# Substitutions in a nanobody designed against peptidyl-tRNA hydrolase

The target was a bilaterian peptidyl-tRNA hydrolase: MLDTGSLTSMAIGAGIGLIIGWITRSRLYRNVGNVSAFRTATGSSDGFFKGPKEEHKLVLVVRNDLKMSKGKIAAQCSHAAVACVAQMQISDPETLKRWLDLGQAKVVVKINDEESMLAVEKKARSLGLNTKIIRDAGRTQVAPSTRTVLGVGPAPVSVLDEVTGHLKLM

The starting nanobody, numbered sequentially like the target: QVQLVETGGGLVQPGGSLRLSCTASGFSSKLGLQTWYRQAPGKQRELVAVIRGYSGSTNYTDSVRGRFTISRDNTKNMVYLQMNSLKPEDTAVYYCNVGETDSWGQGTQVTVSS

All structures and binding changes were predicted by computer, and none was measured in the lab.

## Trial 1: G32Y/E100R

Gly32 in the nanobody's CDR1 loop grazed target Ser126 and Leu127, and Glu100 in CDR3 hardly reached target Ile12 and Arg125. The variant was a far better predicted binder and became the incumbent, the design on which further substitutions were made.

In a shifted pose, Tyr32 packed against target Ser126 and Leu127. Arg100 lay along target Arg125, despite their like charges, and hydrogen-bonded to its backbone. Both longer side chains probably tightened loose contacts, though their contributions could not be separated.

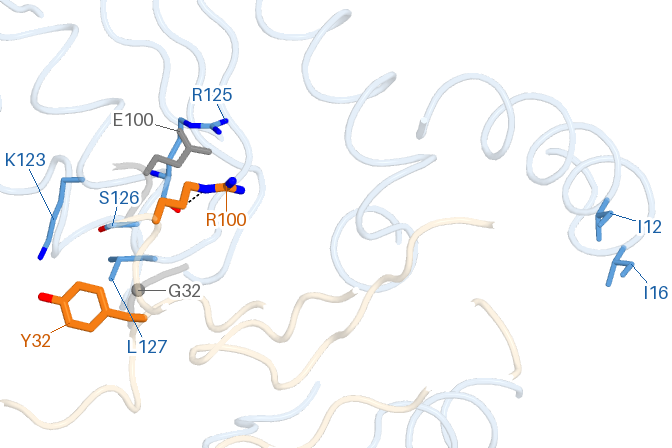
G32Y/E100R near target Arg125, Ser126 and Leu127, with old side chains gray, new ones orange and target residues blue. These views use one predicted model apiece and draw its polar contacts as dashes; the discussion ignores those that don't recur across predictions.

## Trial 2: Y32F

Binder Tyr32 rested against target Ser126 and Leu127. Removing its hydroxyl was predicted to be neutral, and the incumbent stayed. The pose shifted, but Phe32 covered the same residues, suggesting that the ring sufficed here.

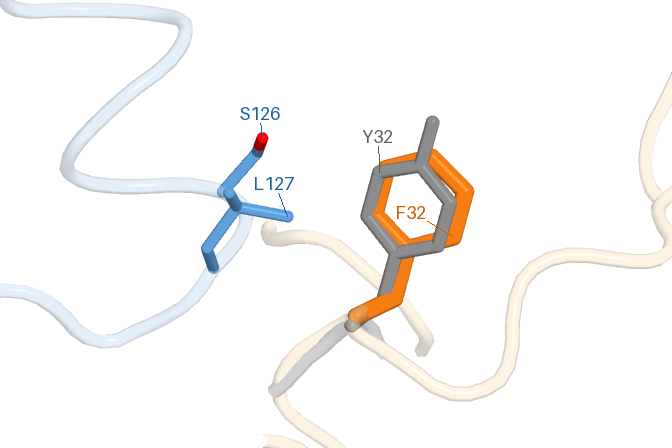
Y32F beside target Ser126 and Leu127, with the old binder superposed on the new pose.

## Trial 3: L31R

Leu31 in CDR1 only brushed target Leu127. Predicted affinity increased, making this the incumbent. The pose adjusted, with Arg31 lying against target Phe48 and forming a salt bridge to Glu162. Arginine's reach and charge likely suited this aromatic and acidic patch.

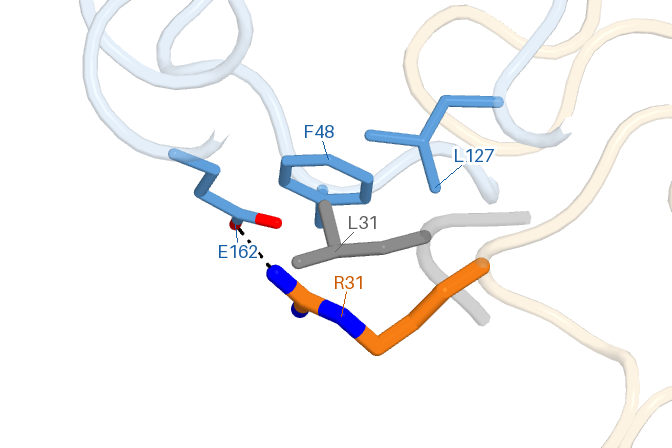
L31R with target Phe48, Leu127 and Glu162.

## Trial 4: R31Y/Y32W/T58P

Binder Arg31 engaged target Phe48 and Glu162, Tyr32 covered target Ser126 and Leu127, and the backbone of Thr58 in CDR2 hydrogen-bonded to target Arg39. The combination was predicted to bind far worse.

Tyr31 and Pro58 made no stable contacts, while Trp32 moved to target Thr95, Leu129, Ala155, Pro156 and Val159. Binder Arg52 and Tyr54 lost contacts too. The missing salt bridge, bulky indole and rigid proline could each have contributed.

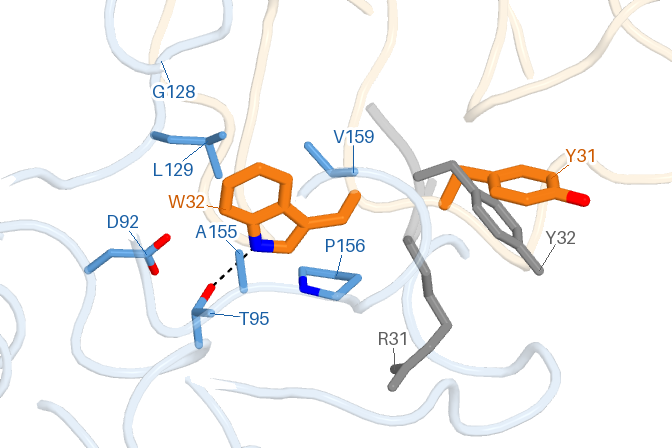
R31Y/Y32W near target Thr95, Leu129 and Pro156, with the old binder superposed on the new pose.

## Trial 5: Y32F

Binder Tyr32, now next to Arg31, still sat against target Ser126 and Leu127. The substitution was predicted to diminish binding sharply and was dropped. No reliable pose emerged, so contacts could not explain the contrast with trial 2; the effect apparently depended on the surrounding sequence.

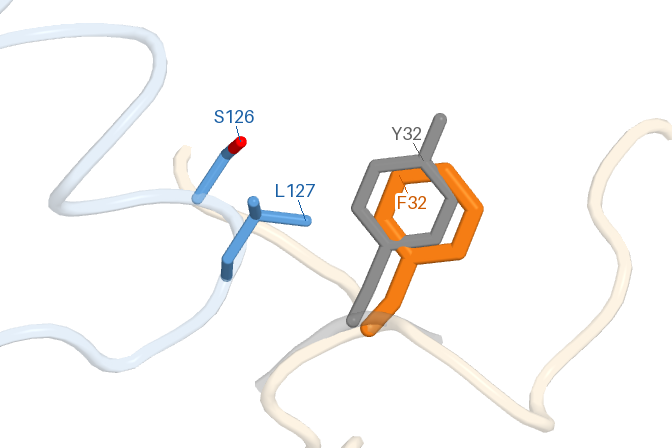
Y32F overlaid on the incumbent's pose, beside target Ser126 and Leu127.

## Trial 6: T58S/R100S

Binder Thr58 bonded through its backbone to target Arg39, and binder Arg100 held target Arg125. The result was a much poorer predicted binder. It docked differently, with Ser58 skimming target Phe38 and Ser100 scarcely reaching target Ile12 and Arg125. Serine was probably too short to replace arginine, although T58S may have shared the blame.

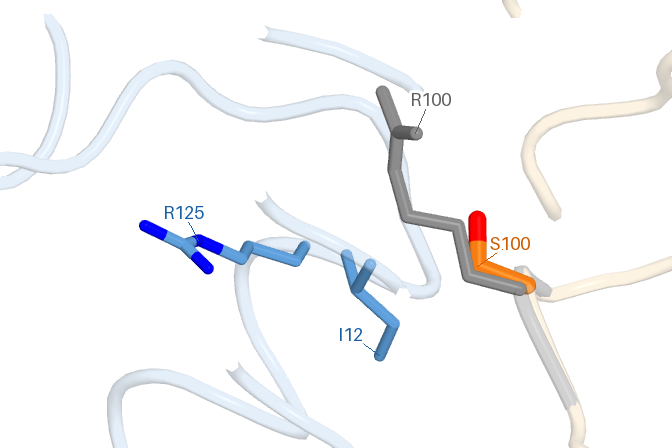
R100S near target Ile12 and Arg125, with the old binder superposed on the new pose.

## Trial 7: G53I

Gly53 in CDR2 lightly touched target Gly47 and Phe48. With isoleucine, predicted affinity decreased steeply, and the binder could not be placed reliably. The loop may need glycine's small size or backbone freedom.

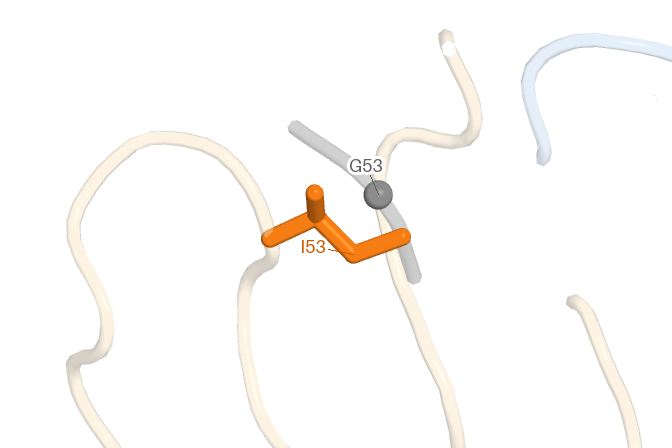
G53I, with no target residue close enough to be drawn.

## Trial 8: G53P/G99P

Binder Gly53 bordered target Gly47 and Phe48, while Gly99 in CDR3 grazed target Ser126. The prolines were predicted to be strongly deleterious, and the pose became uncertain. Either could have distorted its loop, which would fit a need for glycine at 53 without proving it.

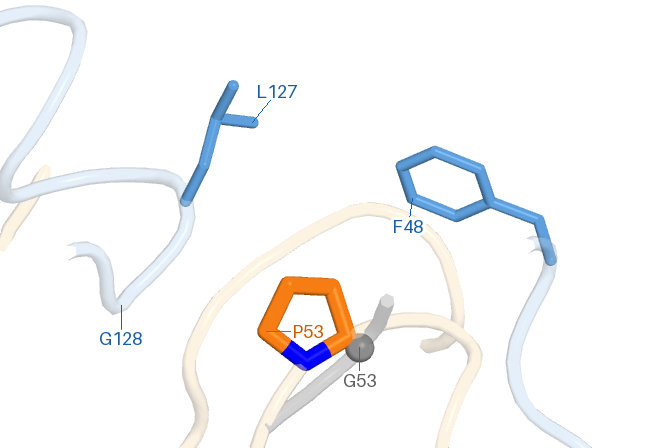
G53P overlaid on the incumbent's pose, near target Phe48, Leu127 and Gly128.

## Trial 9: L33F/S55T/S57D

Leu33 in CDR1 shared a main-chain hydrogen bond with target Ser126 and rested on Gly128. In CDR2, Ser55 contacted target Phe49, and Ser57 brushed target Gly43 and Asp92. This variant was predicted to bind much worse, with no dependable pose. Phe33 might have crowded the backbone pairing, or Asp57 might have repelled target Asp92.

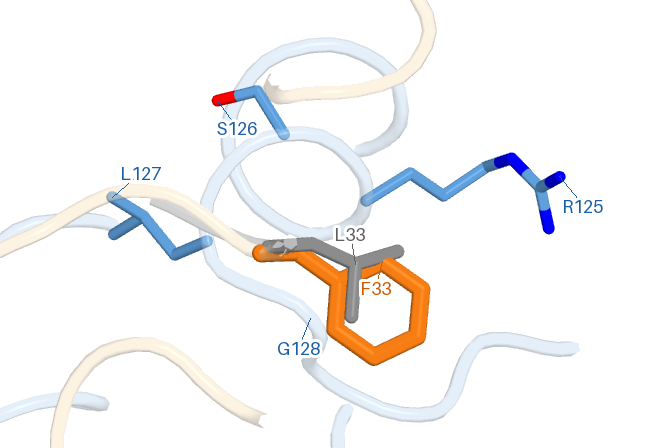
L33F overlaid on the incumbent's pose, along target Arg125 to Gly128.

## Trial 10: R31K/T58V/G99S

Binder Arg31 met target Phe48 and Glu162, Thr58 bonded to target Arg39, and Gly99 just reached target Ser126. Predicted affinity decreased greatly, and no trustworthy pose remained. Lysine kept the charge but may have lacked arginine's reach; either other substitution could equally have been responsible.

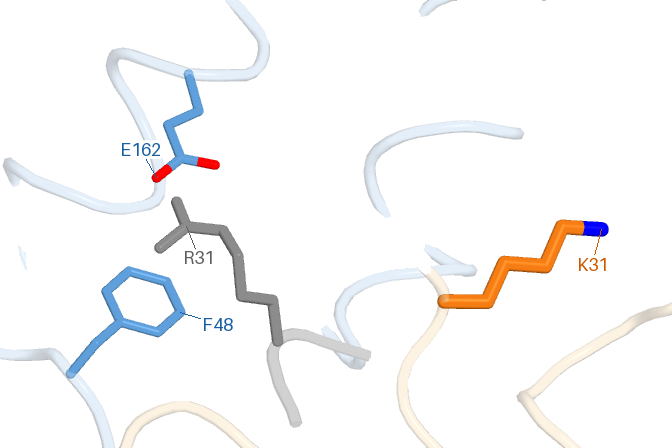
R31K overlaid on the incumbent's pose, with target Phe48 and Glu162.

## Trial 11: Y54F

Tyr54 in CDR2 nestled among target Phe48, Leu129, Ala155, Pro156 and Val159, its backbone bonding to those of Phe48 and Phe49. Phenylalanine made a far poorer predicted binder, without a credible pose. The hydroxyl therefore seemed important, though these contacts did not reveal why.

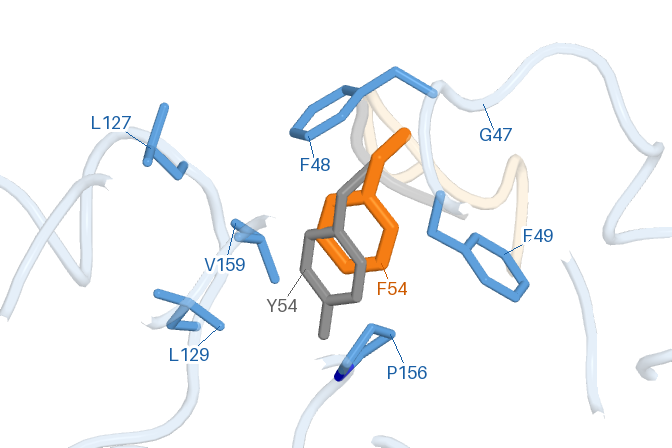
Y54F overlaid on the incumbent's pose, among target Phe48, Leu129, Pro156 and Val159.

## Trial 12: R52K/S57Y

Arg52 in CDR2, close to target Arg39, formed a salt bridge with target Asp92 and bonded to the Ser91 backbone. Binder Ser57 skimmed target Gly43 and Asp92. The pair was predicted to diminish binding severely.

Lys52 kept the bridge and bonded to the target's Gly128 backbone, while Tyr57 lay along target Ser91 to Pro93, bonding to the Ser91 backbone. The shifted pose broke a salt bridge between binder Arg72 and target Asp46, but the contacts did not readily explain so large a loss.

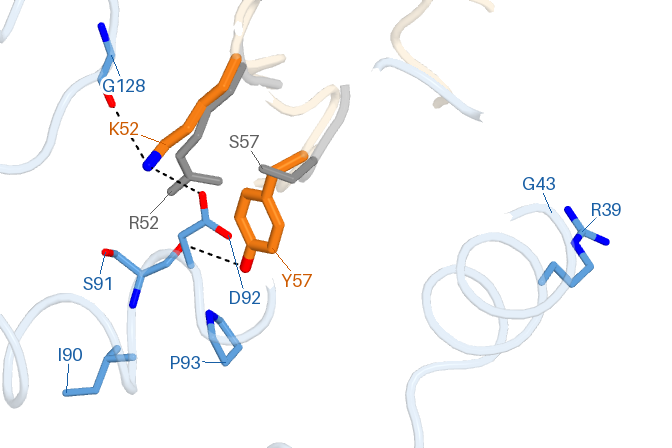
R52K/S57Y with target Ser91, Asp92, Pro93 and Gly128.

## Trial 13: Y32F/Q34L/G56F

In CDR1, Tyr32 covered target Ser126 and Leu127, and Gln34 had no persistent target contact. Gly56 in CDR2 grazed target Gly43, Asp46 and Gly47. Together the substitutions were predicted to boost binding, giving a new incumbent.

Phe32 retained the tyrosine's partners, Leu34 remained unengaged, and Phe56 settled against target Gly47. As the pose shifted, binder Arg52 gained packing with target Gly128, and binder Arg72 lost its bridge to target Asp46, which was evidently dispensable. A ring lying on exposed glycine backbone could explain the gain, but Leu34 might have acted indirectly.

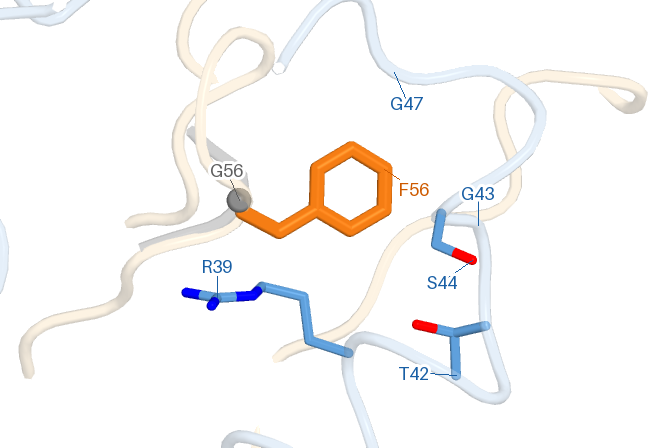
G56F near target Gly43 and Gly47, with the old binder superposed on the new pose.

## Trial 14: R52H

Binder Arg52 now paired with target Asp92 and bonded to the Gly128 backbone, packing against both. Histidine was predicted to be highly deleterious and left the pose unresolved. Shorter and mostly uncharged, it probably could not span these partners.

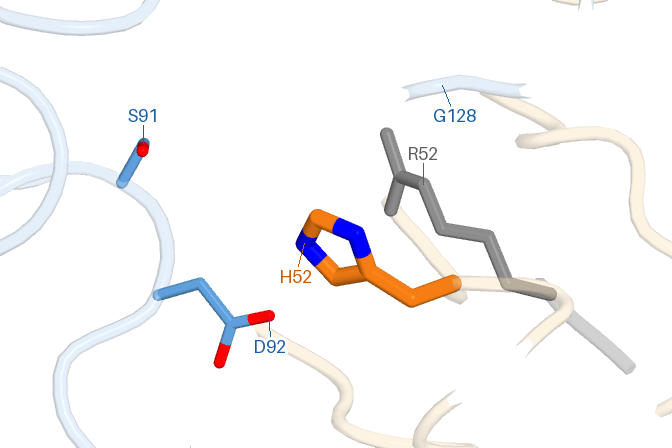
R52H with target Ser91, Asp92 and Gly128.

## Trial 15: R31Y/R100E

Binder Arg31 held target Phe48 and Glu162, and binder Arg100 ran alongside target Arg125. The variant was predicted to bind worse, so the incumbent stood.

Tyr31 contacted target Leu127, Val159 and Glu162 and hydrogen-bonded to Ser158, whereas Glu100 hardly reached target Arg125 despite their opposite charges. Hydrogen bonds elsewhere rearranged with the pose. The new contacts apparently did not repay the loss of the arginines.

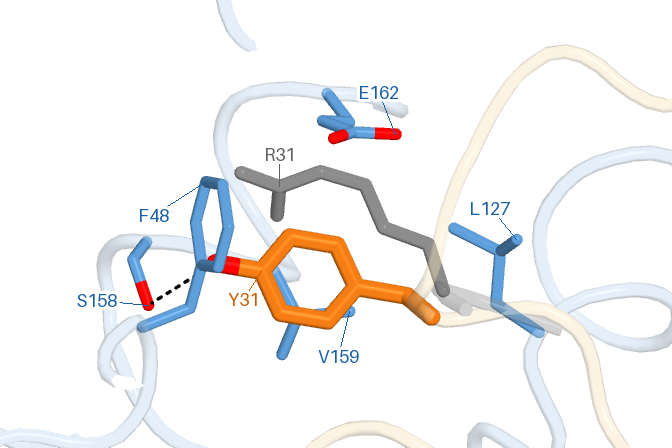
R31Y near target Phe48, Ser158 and Glu162, with the old binder superposed on the new pose.

## The resulting design

The best design came from trial 13. Carrying L31R/G32F/Q34L/G56F/E100R, it was a far better predicted binder than the start, with a confidently modelled interface.

Its sequence: QVQLVETGGGLVQPGGSLRLSCTASGFSSKRFLLTWYRQAPGKQRELVAVIRGYSFSTNYTDSVRGRFTISRDNTKNMVYLQMNSLKPEDTAVYYCNVGRTDSWGQGTQVTVSS

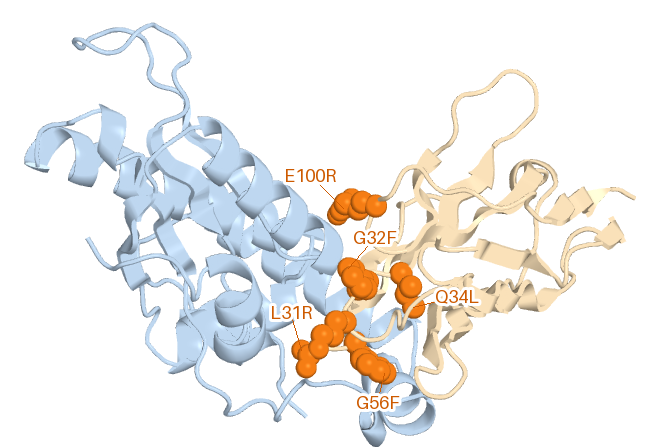
The final complex, with the target pale blue, the binder pale orange and substituted side chains as orange spheres.

## What the predictions favored

In CDR1, the predictions favored arginine at 31 for target Phe48 and Glu162, a tyrosine or phenylalanine ring at 32 (depending on context) over target Ser126 and Leu127, and Leu33 paired with the target backbone. In CDR3, Arg100 against target Arg125 suggested that reach and backbone bonding could outweigh charge matching.

In CDR2, they favored Arg52 spanning target Asp92 and Gly128, glycine at 53, and Tyr54 in the target's hydrophobic patch around Leu129 and Pro156. Phe56 on target Gly47 was supported only in combination. Polar Ser57 and Asn59 added hydrogen bonds along target Ile90 to Asp92.

The predictions disfavored bulk at binder position 53, removing the Tyr54 hydroxyl, and histidine at 52. Every combination that introduced a loop proline or replaced Arg31, Arg52 or Arg100, even with lysine, also lowered predicted affinity.